# A nanobody against a Methanothrix glutaredoxin

The target is a glutaredoxin from an unclassified Methanothrix, possibly one domain of the protein: MQACHGSPGMADLIRIYTRPQCIDSEKIKAALQEQNWTFTELSWDDHFADISTDLRLAGKITEPSDLVSPVIRAGGVWITSCEARRLWLK

The starting binder is a nanobody (VHH) of 123 residues: QVQLVESGGGLAKPGGSLRLSCVATGTIFSESTVGWYRQAPGKDRELVAEIAPNGIPNYADSVKGRFTISRDDAKNAVYLQMSDLKSEDTAVYYCNIVRLYDDGGIYSLDMYWGQGTRVTVSS

Co-folded model of the target and the binder:
Amino acid sequence: MQACHGSPGMADLIRIYTRPQCIDSEKIKAALQEQNWTFTELSWDDHFADISTDLRLAGKITEPSDLVSPVIRAGGVWITSCEARRLWLK
Amino acid sequence: QVQLVESGGGLAKPGGSLRLSCVATGTIFSESTVGWYRQAPGKDRELVAEIAPNGIPNYADSVKGRFTISRDDAKNAVYLQMSDLKSEDTAVYYCNIVRLYDDGGIYSLDMYWGQGTRVTVSS
Repeated sequence: MQACHGSPGMADLIRIYTRPQCIDSEKIKAALQEQNWTFTELSWDDHFADISTDLRLAGKITEPSDLVSPVIRAGGVWITSCEARRLWLK
Repeated sequence: QVQLVESGGGLAKPGGSLRLSCVATGTIFSESTVGWYRQAPGKDRELVAEIAPNGIPNYADSVKGRFTISRDDAKNAVYLQMSDLKSEDTAVYYCNIVRLYDDGGIYSLDMYWGQGTRVTVSS
């Protein structure tokens, strides 16, 4: 657990973009909660164009069909579903 | 132990300029994405600007053309040059540093926030 978040208080800038009925989305949300991360949940479908563009520019995907839910934004860093599983489910 | 220290906030008139600084210790700054967020009273914290290790910046639409972010990896520092300040820029500004890394298959996320520096723009 990253215990050294700077200041507490206002909403963390962890954003998780999820789809309905996505098991990985639910597992990762549960792990974030259990490990005391504060996050905001946003709809994947509502933000798909922005997610697609940003992850491609960050070099995390090559094309939109590479996207797998969920994705996470932590500060200025995009985290793919695969990376999130390695971070929070192991 | 990671520490982030912001400075450079204060009082400015509309159209004025301020330069914010954030100095980091205890992390690998050159491998980190660093940035500035702000929070006005009664509002959520929002992105202002960020800059990746490769030097590519990203700005919120509301500050494009007025603010410039830069980094100095030798000094472990990130800067925000704020020009043409407006009253809606009034907020507490927070430095953020994020590093995602894989060390032999073990993933880690380092994310830290500064204590904030207040910027007030008033006529």

The site on the target combines helical residues (E83, R86, L87, W88), strand residues (including I14, R73, A74, V77 and I79) and loop residues (including M10, L13, W37, G75 and G76). The nanobody meets it largely through CDR3, with further contacts from CDR1, CDR2 and the framework. Both chains are numbered sequentially, without an antibody numbering scheme.

All structures and binding effects described here come from prediction, and none has been measured. Each mutant is built on the best design so far, called the reference, and is compared with it. Mutations are always in the binder.

## CDR3 and the target helix

Is the CDR3 mutation Y107→L beneficial, detrimental or neutral?

It is predicted to be beneficial, and this mutant becomes the reference. The tyrosine lies against the target's E83, R86 and L87, and leucine keeps all three neighbours. Elsewhere, the backbone of binder G105 gains a hydrogen bond to R86, while binder Y37 stops resting against target G75. The smaller leucine may fit more comfortably against L87 and the hydrocarbon stems of the two charged residues, though the contacts alone do not establish this.

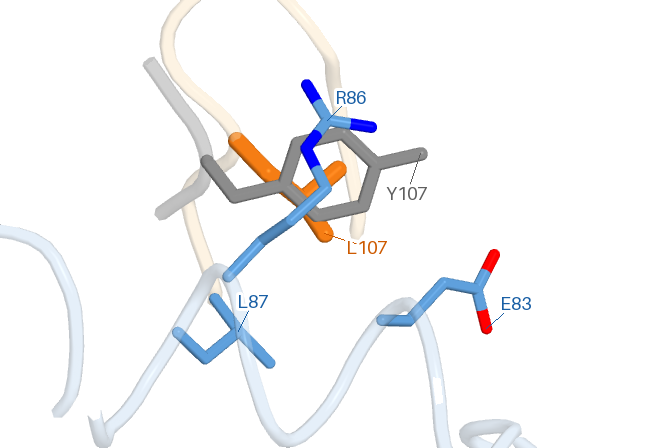
Y107→L beside target E83, R86 and L87, with the old side chain in gray, the new one in orange and the target's residues in blue. Dashes in these pictures mark polar contacts in a single prediction; only those that persist from model to model count as bonds in the text.

Does D102→S give a better binder than the reference?

No, the two are predicted to be on par, so D102 stays. In CDR3, the aspartate forms a salt bridge with target R86, whereas serine only grazes that arginine. The G105 hydrogen bond to R86 also disappears. Neither polar link seems essential, perhaps because water competes well for these groups.

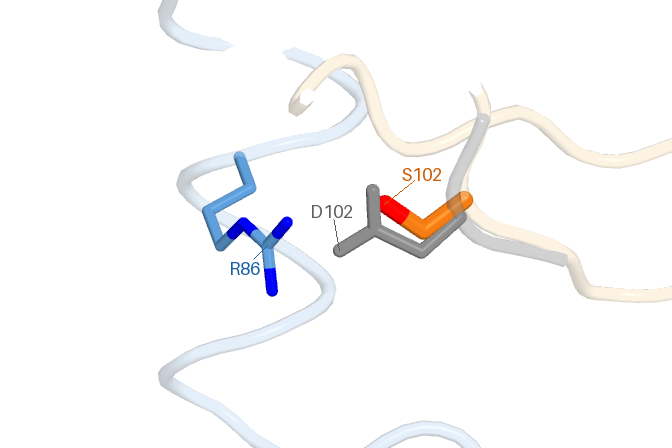
D102→S with target R86.

Would the N96→G mutant bind more weakly or more strongly?

Probably neither, as the prediction is roughly equal, and N96 is retained. This asparagine at the base of CDR3 only brushes target G75, and glycine makes no lasting contact. There appears to be little interaction here to lose.

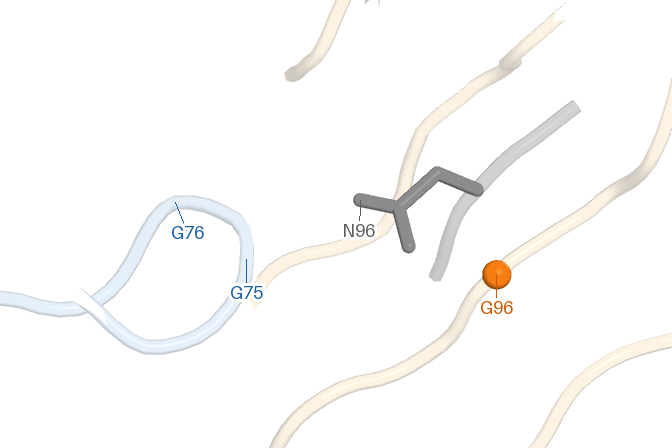
N96→G near target G75 and G76.

Do L100→F, L107→Y and S108→T, all in CDR3, together weaken or strengthen the association?

They weaken it in the prediction, and none is kept. L100 touches target V77 and L87, and phenylalanine extends that reach to I79 and E83. Tyrosine at 107 has the same partners as leucine, and position 108 stays marginal. The salt bridge between binder D102 and target R86 is lost.

Touching more residues is therefore no guarantee of a better design. The return to tyrosine is a plausible contributor, since it undoes the earlier gain, but the three effects cannot be separated.

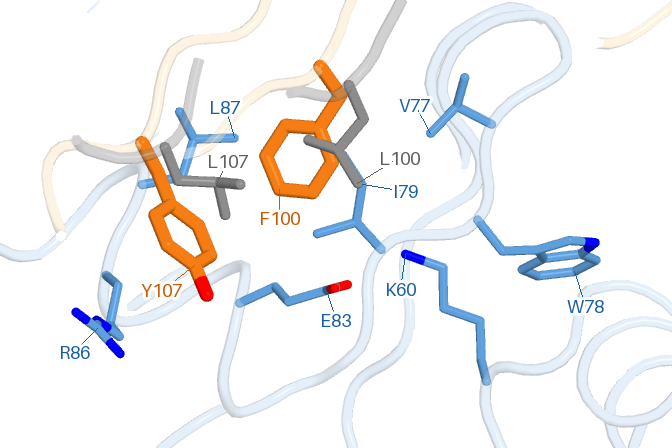
L100→F and L107→Y among target V77, I79, E83, R86 and L87.

Does combining E50→R in CDR2 with L100→F and L107→V hurt binding?

Yes, predicted binding suffers badly, and the reference stands. The nanobody adopts a different pose. E50 had formed a salt bridge with target R73, but the arginine replacing it lies against L13. F100 leaves V77 and L87 for a patch that includes L13, W37, A74 and W88. V107 meets V77, I79 and E83, with a backbone hydrogen bond to R86.

Reversing the charge opposite R73 could destabilize the original arrangement, although any of the three mutations may contribute.

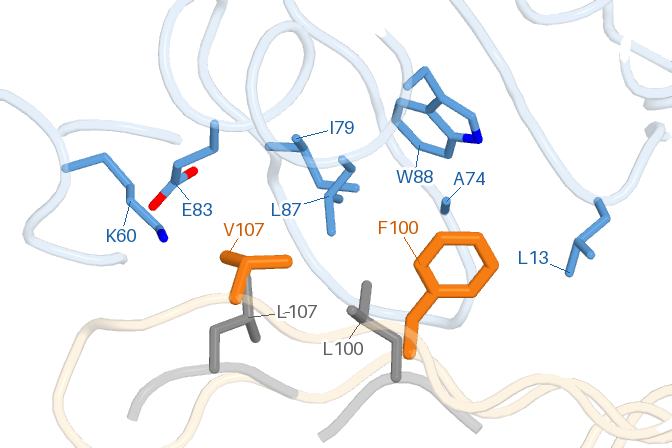
L100→F and L107→V, with the old binder laid onto the new pose, near target L13, A74, I79, E83, L87 and W88.

## CDR3 and the surface around target L13

Which label suits M111→D: beneficial, detrimental or neutral?

Detrimental, according to the prediction, so the mutant is set aside. In the current reference, M111 of CDR3 rests against target L13. Aspartate gives up that contact and touches M10 instead. A short, charged side chain is probably a poor match for this nonpolar surface, where it would shed water without finding a positive partner.

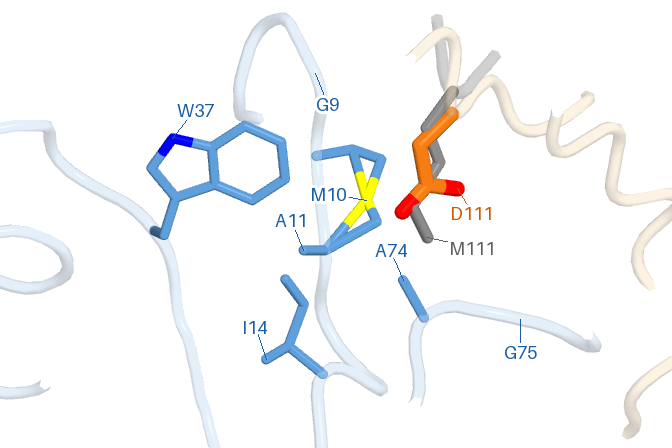
M111→D near target M10, I14, W37 and A74.

Is the M111→V version a better binder than the reference?

No, they come out level in the prediction, and methionine remains. Valine preserves the contact with target L13. Binder L47 also gains a backbone hydrogen bond to target D12, and binder V98 gains contact with target G75, with no evident net benefit. A smaller side chain seems acceptable here when it is hydrophobic.

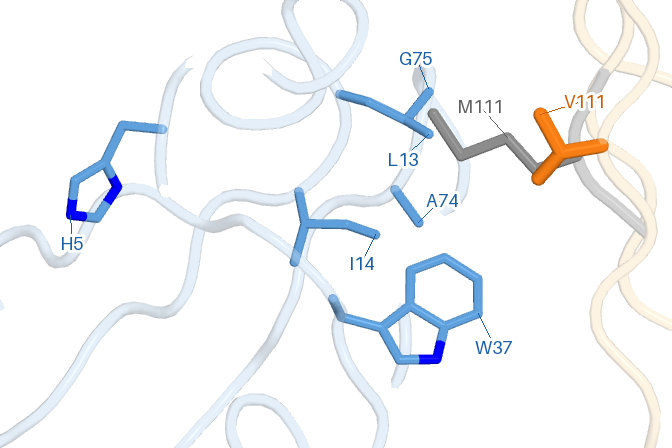
M111→V near target L13, I14, W37 and A74.

Would a mutant carrying D102→E, G104→D and M111→L bind more weakly or more strongly?

More strongly, the prediction suggests, and all three mutations pass into the new reference. Glutamate at 102 maintains the salt bridge with target R86. Position 104, also in CDR3, has no persistent target contact as either glycine or aspartate. Where methionine touches L13 alone, leucine at 111 also reaches I14 and A74.

Fuller hydrophobic packing is an attractive explanation. However, the mutations arrive together, and the longer acid or a less flexible loop could matter too.

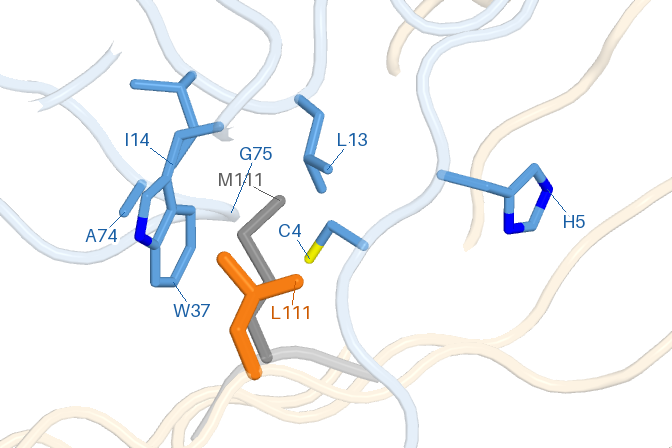
M111→L among target L13, I14, W37 and A74.

Does L111→I weaken or strengthen the association?

It is predicted to do neither, and leucine stays. Isoleucine keeps target L13 and trades I14 and A74 for W37. The two side chains have the same size and similar hydrophobicity, so one set of nonpolar contacts can apparently stand in for the other.

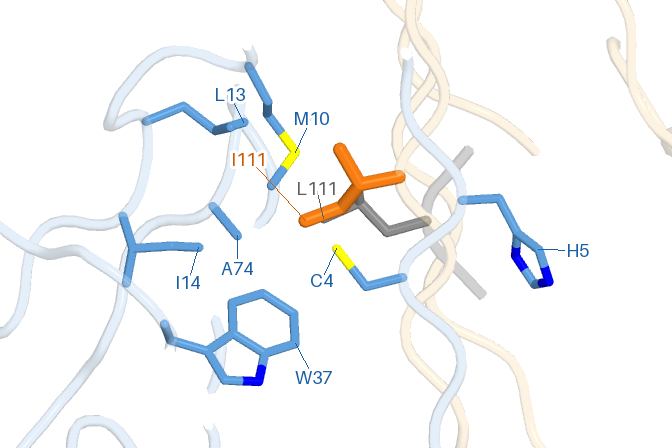
L111→I among target L13, I14, W37 and A74.

Does L111→T hurt binding?

Yes, it lowers predicted binding and is not adopted. Threonine holds on to target L13 but loses I14 and A74 without picking up a replacement. It is smaller than leucine and brings a hydroxyl to a greasy patch. Together with the aspartate result, this suggests that position 111 favors hydrophobic side chains.

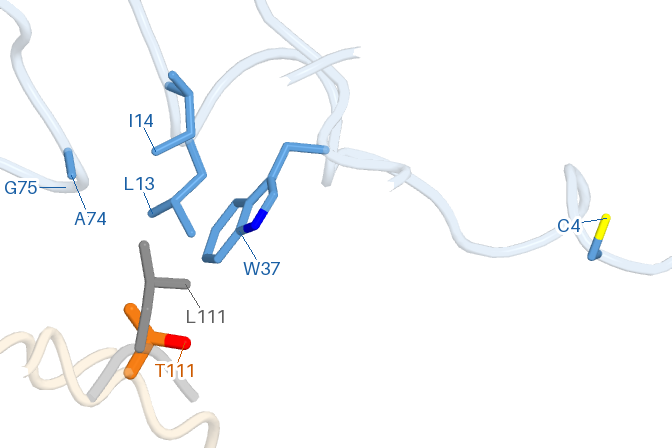
L111→T near target L13, I14 and A74.

## Along CDR3 and across to CDR2

Is G105→E beneficial, detrimental or neutral?

The predicted effect is neutral, so G105 is retained. Both residues form a hydrogen bond to target R86 through the backbone, which needs no particular side chain, and the added carboxylate makes no salt bridge. Binder Y112 gains contact with target H5 and G6, while binder L109 loses target W37. Simply placing another acid near R86 seems to offer little.

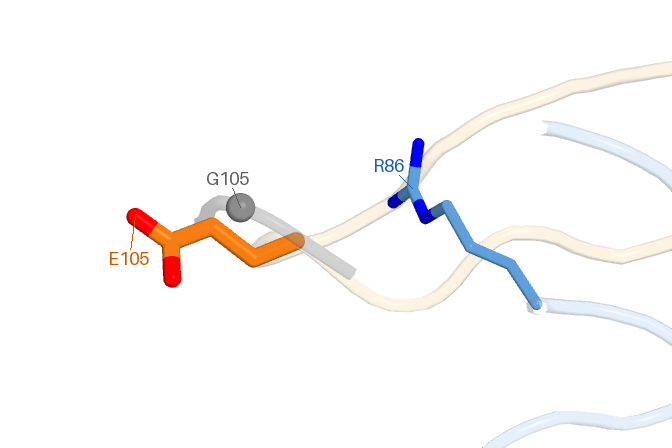
G105→E with target R86.

Do L100→Y, S108→A and L111→I together make a better binder?

No, the mutant is predicted to be a poorer one, and the reference is unchanged. Tyrosine at 100 keeps target V77 and L87, adds I79 and forms a hydrogen bond to E83. Position 108 still only skims L87, and I111 again exchanges I14 and A74 for W37. Meanwhile, binder T33 loses target G76 and binder V98 loses target V77.

Because L111→I alone makes little difference, suspicion falls on the other two mutations or on the combination. The bulky ring may push neighbouring binder residues off the target, but no mutant tests it alone.

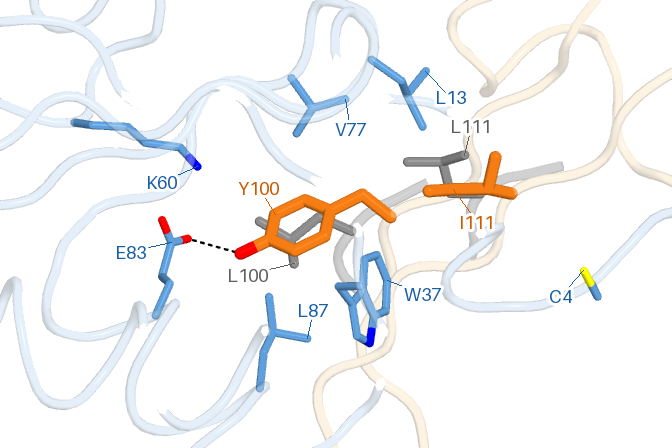
L100→Y and L111→I with target L13, W37, V77, E83 and L87.

Would the L109→E mutant bind more weakly or more strongly?

Much more weakly, by the prediction, and L109 stays. This CDR3 leucine nestles among the target's W37, I79, L87 and W88. With glutamate, the binder cannot be placed reliably, so there are no new contacts to interpret. The likely cause is that a hydrophobic anchor has been replaced by a charge that is costly to bury.

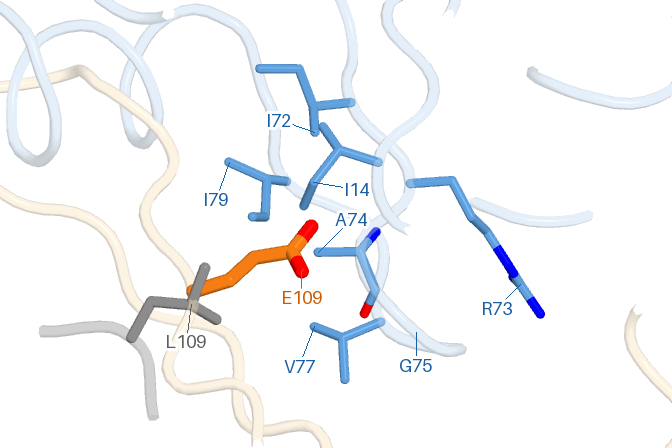
L109→E, with the mutant laid onto the earlier design's pose, near target I14, A74, V77 and I79.

Does L107→D weaken or strengthen the association?

It weakens the modelled association sharply and is discarded. Aspartate still touches target R86 and L87 and even forms a salt bridge with R86, but it loses leucine's contact with E83. Binder E102 and G105 both lose their links to R86, and L109 loses target W37. Farther away, binder D44 comes close to the like-charged target D12.

The new salt bridge thus only takes the place of an existing one. It probably cannot repay the loss of nonpolar packing on the helix.

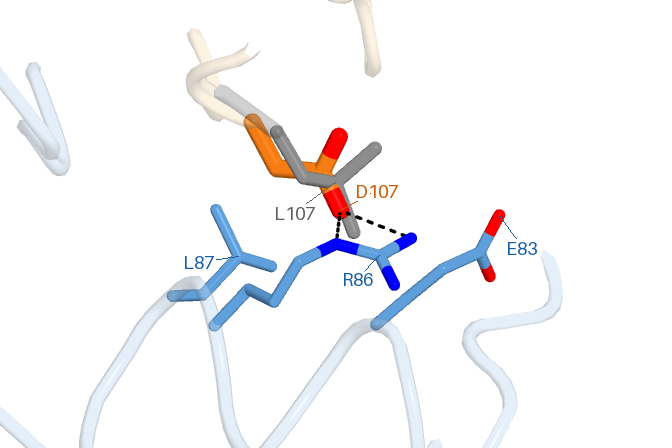
L107→D beside target E83, R86 and L87.

Do E50→R, L107→F and Y112→Q together hurt binding?

Yes, the predicted loss is large, and none is carried forward. R50 touches target G76, but its positive charge now sits close to R73, where glutamate made a salt bridge. Phenylalanine at 107 keeps E83, R86 and L87. In CDR3, glutamine at 112 loses the tyrosine's faint contact with target Q2. Binder V98 also loses target A74, and L111 loses target L13.

Repulsion from R73 is a reasonable suspect, since both mutants containing R50 fare very poorly. Both also alter position 107, however, so the charge reversal cannot take all the blame on this evidence.

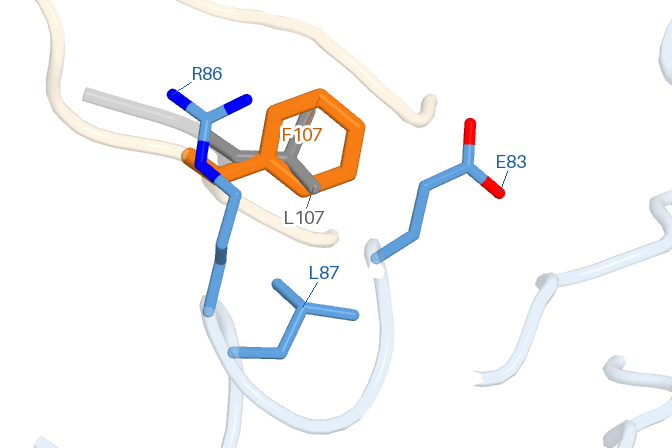
L107→F beside target E83, R86 and L87.

How should L107→V be classed: beneficial, detrimental or neutral?

As detrimental, going by the prediction, so leucine is kept. Valine contacts target R86 and L87 but no longer reaches E83. Hydrophobicity alone seems insufficient here: valine may be too short and tyrosine too bulky, with leucine fitting between them.

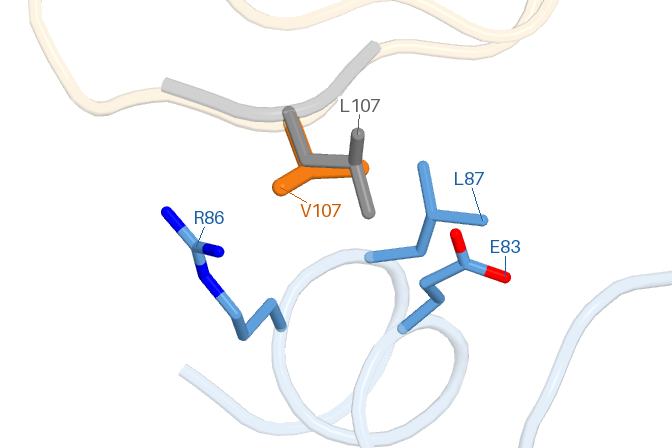
L107→V beside target E83, R86 and L87.

## The interface as a whole

The best design carries D102→E, G104→D, Y107→L and M111→L: QVQLVESGGGLAKPGGSLRLSCVATGTIFSESTVGWYRQAPGKDRELVAEIAPNGIPNYADSVKGRFTISRDDAKNAVYLQMSDLKSEDTAVYYCNIVRLYEDDGILSLDLYWGQGTRVTVSS

It is predicted to bind far better than the starting nanobody, and its modelled interface is of moderate confidence.

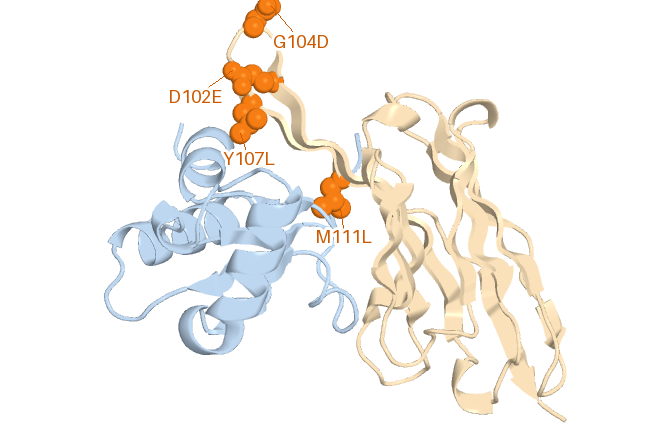
The whole final complex, with the target in pale blue, the binder in pale orange and the side chains that differ from the start as orange spheres.

What does this target want from a binder?

The predictions favor a run of aliphatic CDR3 side chains. Binder L109 appears to anchor the loop among target W37, I79, L87 and W88. Position 107 does best with leucine, spanning target E83, R86 and L87. Position 111 suits leucine or isoleucine against the L13 patch. Leucine also remains the choice at 100, beside target V77 and L87, although aromatic replacements appear only in combinations.

Around this core, the predictions support keeping binder E50 opposite target R73. An acid at 102 pairs with target R86 but seems dispensable, and positions 96 and 105 tolerate the substitutions tried. They argue against acids at 107, 109 or 111, against threonine at 111, against valine or tyrosine at 107 and, less certainly, against arginine at 50. On this surface, they favor well-fitted hydrophobic packing over an extra polar bond.